The surface this binder covers is a helix and its neighbouring loops, where aromatic and aliphatic side chains lie among polar and charged ones. It belongs to the Thoeris protein ThsB, a TIR-like domain-containing protein from Actinomycetota. The binder is a three-helix miniprotein of 63 residues. Every structure and every effect on binding described here is computed rather than measured.

Target sequence: MPKRVFVSFDYDYDKSLKEFLIGQAKNPDSPFEVHDWSIKKASSDWKVKARARIRASDVVIVICGKHTNKAAGVAIELQIAQEEGIDYFLLNGYSGQTGKKPTAAKASDKLYKWTWPNLKTLVGGAR

Starting binder: NSAADKRELARLLARLREVVRERGLSPQRREGIDWPIDEWARGAPDVRNAIYTLRYIIKKFEQ

The predicted pose of the binder on its target:
Amino acid sequence: MPKRVFVSFDYDYDKSLKEFLIGQAKNPDSPFEVHDWSIKKASSDWKVKARARIRASDVVIVICGKHTNKAAGVAIELQIAQEEGIDYFLLNGYSGQTGKKPTAAKASDKLYKWTWPNLKTLVGGAR
Amino acid sequence: NSAADKRELARLLARLREVVRERGLSPQRREGIDWPIDEWARGAPDVRNAIYTLRYIIKKFEQ
């Protein structure tokens, strides 16, 4: 059974990166599936919906782009994963640059290199 | 990672650059595309994954 993945990303800046992750997950050898439910965070109940979806996920992937430390929605989603005890990891969104961690990241949270072999290992829990 | 796969990857990267130019993507959207151009042009760790991913992305950007 493929792992169910929730992707947290900066909607204003990192939509293209999210699309690349979804594209990779559609590979026939993918051990995970991504449900693309890009929710506008403008609704009054978006946090309730986000929590329900994170609870239903096996792992949360946080895409760390150039502005992710300023993305309040990403920080809230990561905090929800921490509160709900859902596994998560931080994925560096760029080659040759270090992405910014969301403010809810713990000091011990590593920023992992984005390659397909690494993604398959990380989703399986090897960290 | 056959020679044919590497040629296909190069063709898809060139095609992605064309689509980005034709669509007039915002600076923010363009910035997020540099990742696969830089990384995969230098030698993607998994060429087949890159090919499949680029085909998906190009199709999305064309529509």

Each step makes its changes in the best design so far, initially the starting binder.

Does the variant with I33V and T53N bind the target less well than the starting design?

Prediction: Yes, far less well. Binder Ile33, in helix 2, rests on target Phe20, while binder Thr53, in helix 3, fits against target Phe20, Gly23 and Gln24. The variant cannot be placed reliably on the target. Valine is shorter than isoleucine and asparagine lacks threonine's methyl group, so either could loosen the cover over Phe20. Neither change is kept.

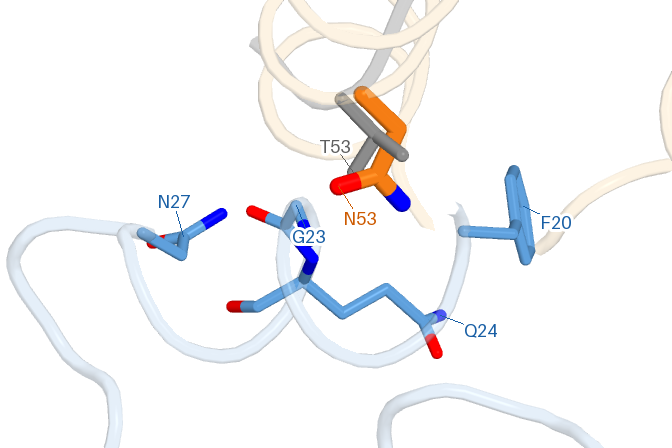
T53N beside target Phe20, Gly23, Gln24 and Asn27, with the old side chain gray, the new one orange and the target's residues blue. In every panel, a dashed line is a polar contact in that particular model; a bond that most other predictions lack is treated as absent in the text.

True or false: relative to the best design so far, Y52E would favor binding.

Prediction: False; binding would be about the same. Binder Tyr52, in helix 3, lies across target Lys26, Asn27 and Pro28, whereas glutamate only grazes Asn27. The ring's packing therefore seems dispensable, but with nothing gained, tyrosine stays.

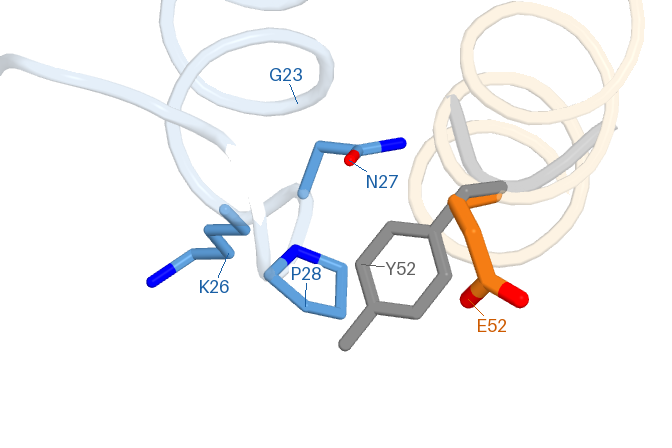
Y52E near target Lys26, Asn27 and Pro28.

Where does the variant with W35Y and N49Q land relative to the best design so far?

Prediction: Roughly on par. In binder helix 2, tyrosine keeps Trp35's contacts with target Tyr94 and Ser95 but no longer reaches Trp114. In helix 3, glutamine keeps Asn49's packing against target Asn27 and Trp116 but loses its hydrogen bond to Gln24. Binder Thr53 gains a hydrogen bond to target Asn27, perhaps offsetting these losses. The starting design remains in place.

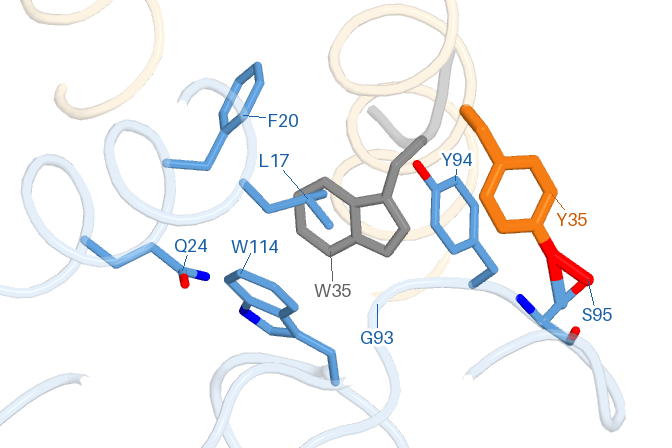
W35Y with target residues including Tyr94, Ser95 and Trp114.

Do R29Q and Y56R leave the binder's affinity intact?

Prediction: No, affinity drops sharply, and both are set aside. Binder Arg29, in a loop, hydrogen-bonds through its backbone to target Ser16, and Tyr56, in binder helix 3, covers target Ile22, Gly23 and Lys26. The variant has no dependable binding geometry. Replacing the ring with a positive charge near Lys26 is a plausible cause, though the loop change may contribute.

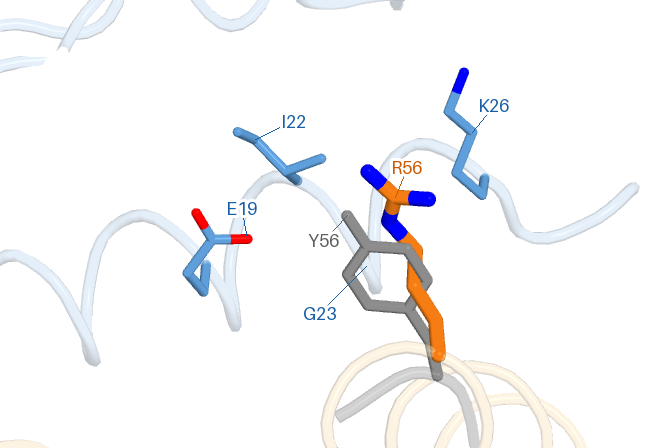
Y56R beside target Glu19, Ile22, Gly23 and Lys26.

Does the variant with P45R and T53R show enhanced affinity over the best design so far?

Prediction: No, greatly diminished, so neither is kept. Binder Pro45 sits in a loop without lasting target contact, while Thr53 lies close against target Phe20, Gly23 and Gln24. Where the variant sits is uncertain. Arginine may be too long for position 53, and losing proline may also loosen the loop.

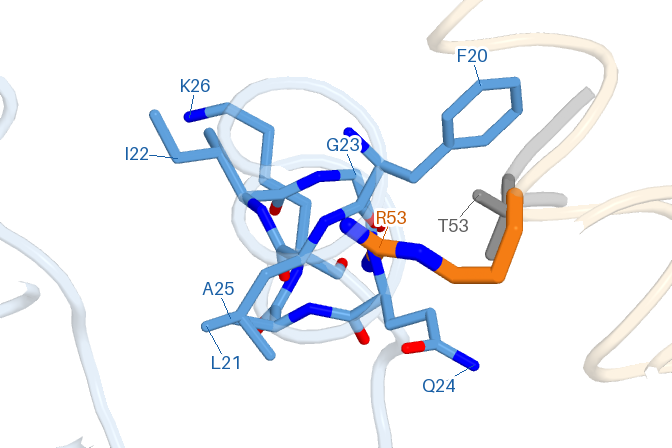
T53R laid onto the earlier design's pose, with target residues including Phe20, Gly23 and Gln24.

Does the variant with Y52D and Y56A bind less well than the best design so far?

Prediction: Yes, much less well, and both tyrosines stay. Together these binder rings cover target Ile22, Gly23, Lys26, Asn27 and Pro28, and without them no convincing complex emerges. Since position 52 tolerates glutamate, suspicion falls on the loss of Tyr56, although aspartate need not behave like glutamate.

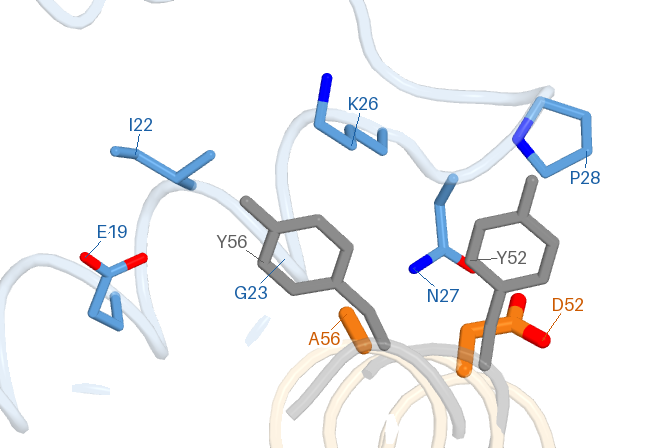
Y52D and Y56A laid onto the earlier design's pose, near target Ile22, Gly23, Lys26, Asn27 and Pro28.

True or false: P36N with D46S would favor binding relative to the best design so far.

Prediction: False; the pair would disfavor binding and is dropped. Binder Pro36, in helix 2, presses against target Phe20. Binder Asp46, in a loop, touches target Trp116 but lies near the like charge of target Asp29. Serine should ease that repulsion, yet lost packing at either position may outweigh the relief. The variant's placement is too uncertain to tell.

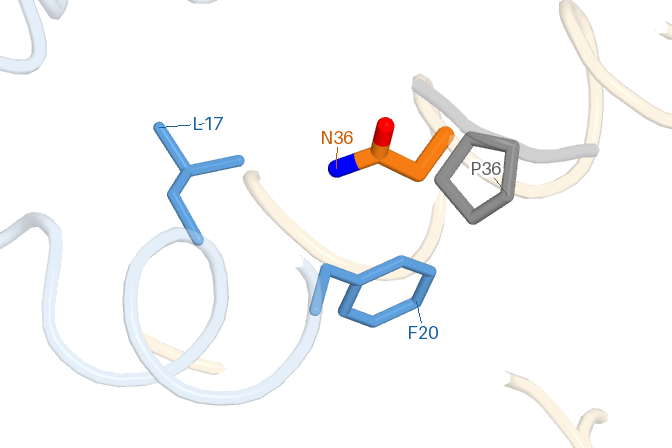
P36N beside target Leu17 and Phe20.

Where does the variant with R42E and N49L land against the best design so far?

Prediction: Below it, so neither change is adopted. Binder Arg42, in helix 2, only brushes target Ser95, while Asn49 hydrogen-bonds to target Gln24. Leucine's side chain cannot make that bond, and glutamate reverses a charge. With no reliable view of the new interface, the effects cannot be separated.

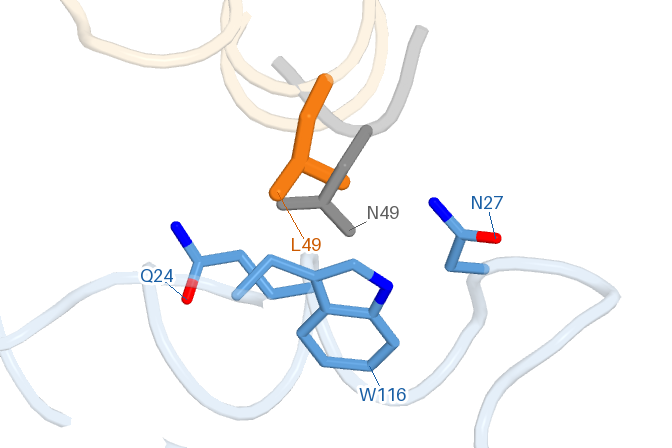
N49L among target Gln24, Asn27 and Trp116.

Does N49M leave the binder's affinity intact?

Prediction: Yes, essentially intact. Methionine gives up the hydrogen bond to target Gln24 but lies against Gln24, Asn27 and Trp116. Binder Thr53 gains a hydrogen bond to target Asn27, and binder Asp46 loses contact with target Trp116. A flexible side chain can apparently stand in for asparagine, but it brings no advantage and Asn49 stays.

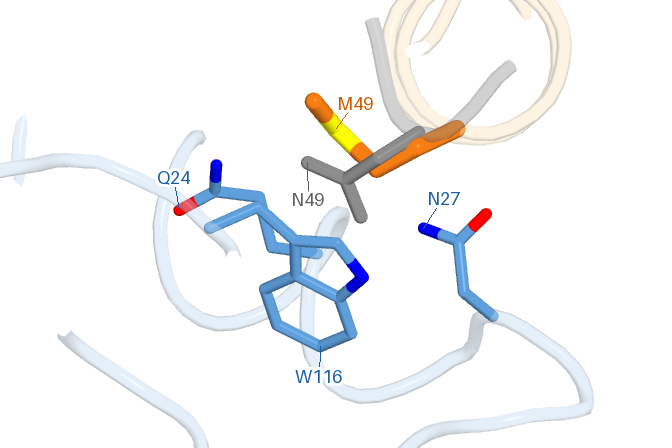
N49M among target Gln24, Asn27 and Trp116.

Does the L25I variant show enhanced affinity over the best design so far?

Prediction: Yes, greatly enhanced, and the change is carried forward. Neither side chain at this binder loop position makes steady contact with the target, yet the binder shifts. The backbone hydrogen bond to target Ser16 passes from binder Arg29 to Glu31, and binder Ile33 gains contact with target Ser16 and Leu17. Binder Gln28 leaves target Tyr13, and Glu31 stops packing against target Lys66. Isoleucine branches closer to the backbone than leucine and may reshape the loop to seat its neighbours better.

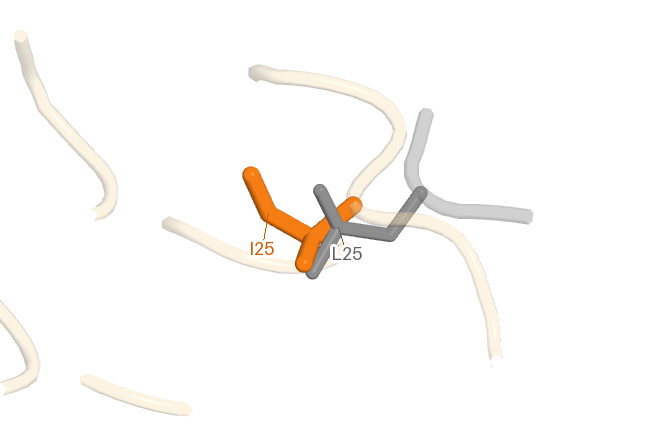
L25I, with the old binder laid onto the new pose and no target residue close enough to draw.

Does the K60L variant bind less well than the best design so far?

Prediction: Yes, far less well, so lysine stays. Binder Lys60, in helix 3, just reaches target Glu19. Leucine packs against that glutamate but offers no opposite charge. The binder shifts, so that its Arg29 takes back the bond to target Ser16 from Glu31, and its Ile33 leaves target Ser16 and Leu17. A salt bridge from binder Arg29 to target Glu19 and a hydrogen bond from binder Glu39 to target Ser95 appear, but seemingly fail to compensate.

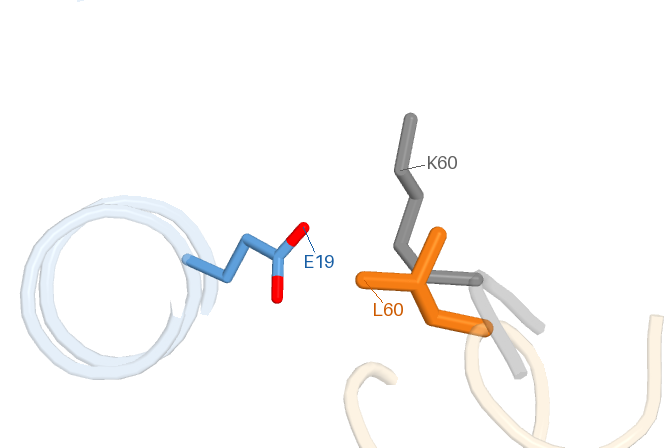
K60L beside target Glu19.

True or false: relative to the best design so far, L13I with L16Y would favor binding.

Prediction: True, and both join L25I. These positions in binder helix 1 have no persistent target contact before or after, and binder Ile33 even loses its contact with target Leu17. The contacts do not explain the gain. An effect on the binder's own fold is possible, but neither change can be credited alone.

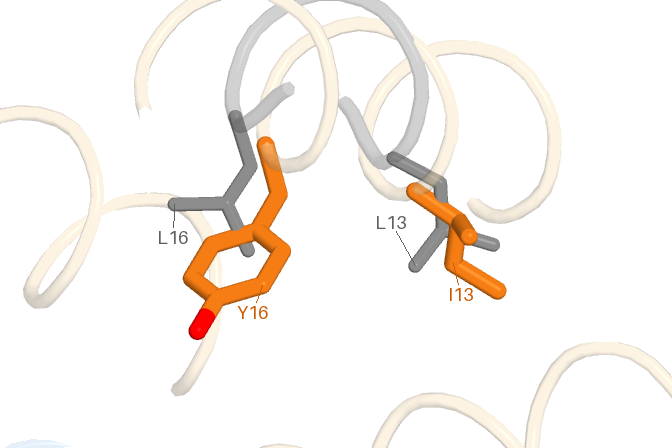
L13I and L16Y, with no target residue close enough to draw.

Where does the variant with R30Q and I57W land relative to the best design so far?

Prediction: Far below it, and both are discarded. Binder Arg30, in the loop, skims target Ser16, and Ile57, in binder helix 3, leans on target Phe20. The variant finds no well-defined position. Tryptophan may crowd the target helix, but losing Arg30 could matter too.

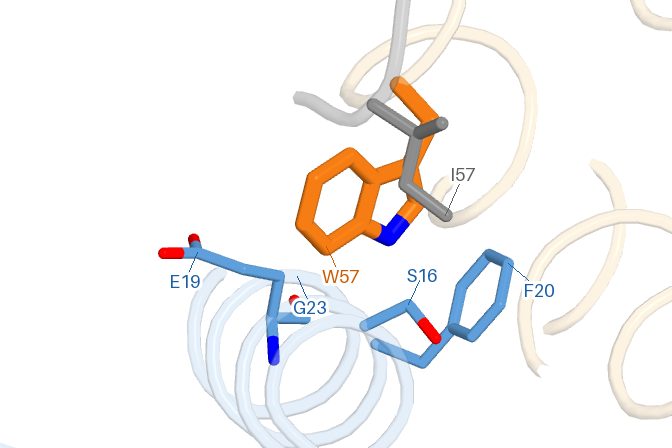
I57W near target Ser16, Glu19, Phe20 and Gly23.

Do E18R and I33A leave the binder's affinity intact?

Prediction: No, affinity falls steeply, and neither is kept. Binder position 18, in helix 1, has no steady target contact with either residue. Binder Ile33 fits against target Ser16 and Phe20, whereas alanine scarcely reaches them or Leu17. Binder Glu31 also loses a hydrogen bond to target Tyr94. Lost hydrophobic bulk is the likelier cause, although the charge reversal cannot be excluded.

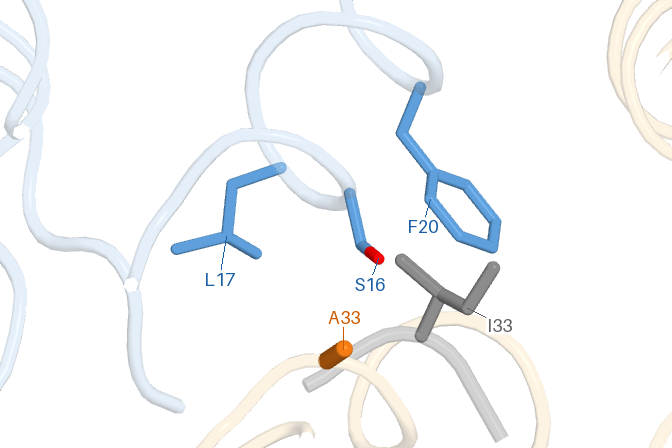
I33A beside target Ser16, Leu17 and Phe20.

Does the variant with W40F and R48G show enhanced affinity over the best design so far?

Prediction: No, diminished, so the pair is left behind. In binder helix 2, phenylalanine meets target Phe20 as Trp40 does, and in helix 3, glycine grazes target Asn27 as Arg48 does. The contacts leave the loss unexplained. The smaller ring may fill space less well, or glycine may weaken the helix.

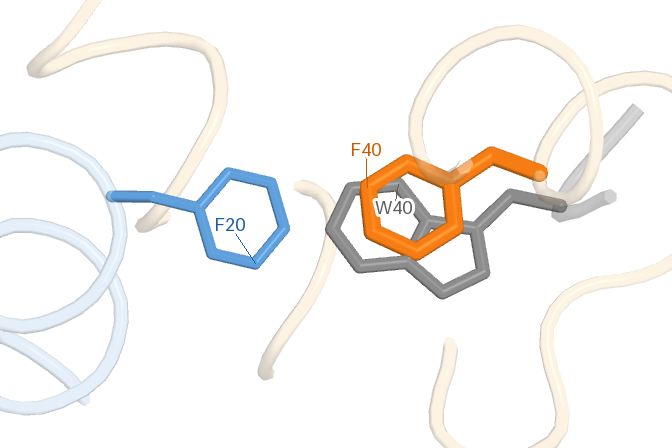
W40F beside target Phe20.

Does the T53Y variant bind less well than the best design so far?

Prediction: Yes, much less well, and threonine stays. Binder Thr53 nestles against target Phe20, Gly23 and Gln24 and hydrogen-bonds to the backbone of Gln24. With tyrosine, no trustworthy arrangement is found. Target Gly23 has no side chain and permits a close approach, which probably leaves no room for a ring.

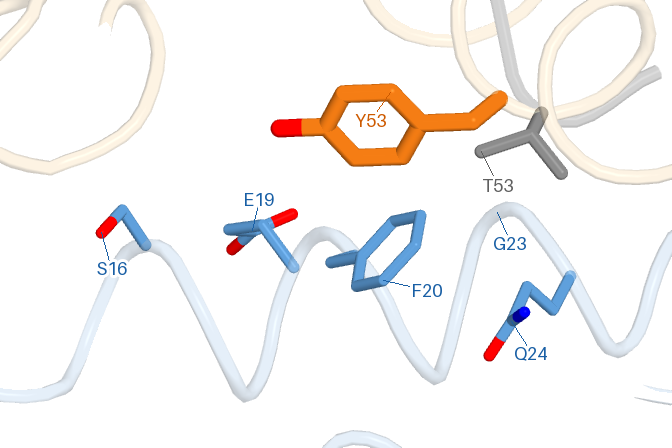
T53Y with target residues including Phe20, Gly23 and Gln24.

True or false: relative to the best design so far, R30M would favor binding.

Prediction: False; it would strongly disfavor binding, so arginine stays. Both side chains touch target Ser16 only lightly, and the differences lie elsewhere. Binder Glu31 loses its hydrogen bonds to target Ser16 and Tyr94, and binder Arg29 bonds to Ser16 instead. Binder Asn49 stops packing against target Gln24, while binder Ile57 gains contact with target Glu19. Arg30 may therefore help hold the loop in shape.

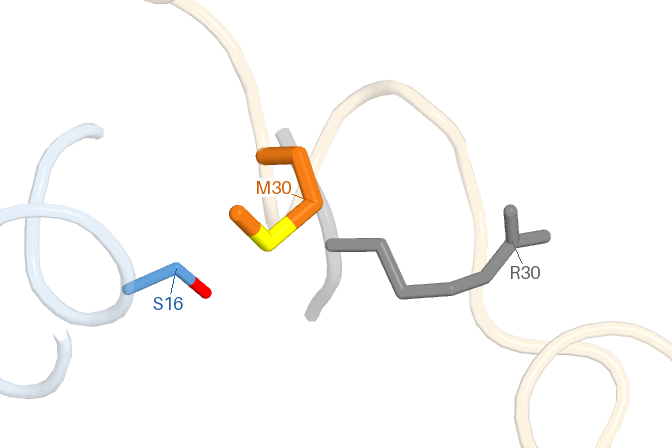
R30M beside target Ser16.

The best design overall carries L13I, L16Y and L25I. Its interface is modelled with confidence, and it is predicted to bind far better than the start.

Final binder: NSAADKRELARLIARYREVVRERGISPQRREGIDWPIDEWARGAPDVRNAIYTLRYIIKKFEQ

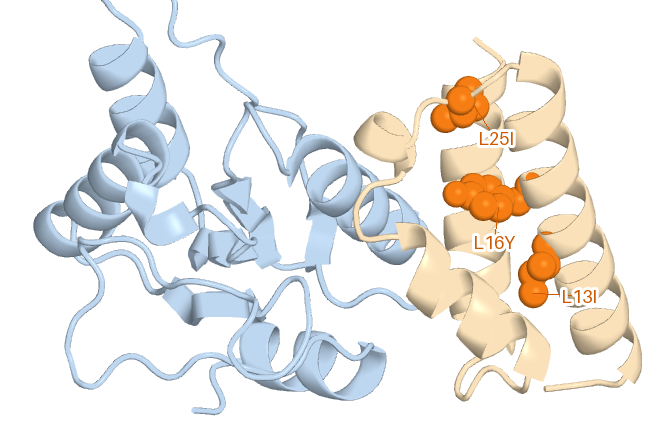
The whole final complex, with the target pale blue, the binder pale orange and the side chains that differ from the start as orange spheres.

What does this target want from a binder? The predictions favor a nonpolar cover over target Phe20, built from binder Ile33, Pro36, Trp40 and Ile57, with a compact threonine at binder position 53 against target Gly23 and Gln24. They also favor keeping binder Tyr56, which lies along target Ile22, Gly23 and Lys26 and hydrogen-bonds to Glu19. Of these positions only 53 is changed alone, so the case for the rest is less direct.

In the binder's loop, the predictions favor Ile25 and Arg30, with Glu31 placed to hydrogen-bond to target Ser16 and Tyr94 and form a salt bridge with Lys66. In helix 1 they favor Ile13 and Tyr16 as a pair. Binder positions 35, 49 and 52 look more forgiving, at least in the starting design. The predictions argue against bulk at binder position 53, methionine in place of Arg30, leucine in place of Lys60 and, less certainly, a smaller side chain at 33 or the loss of the ring at 56.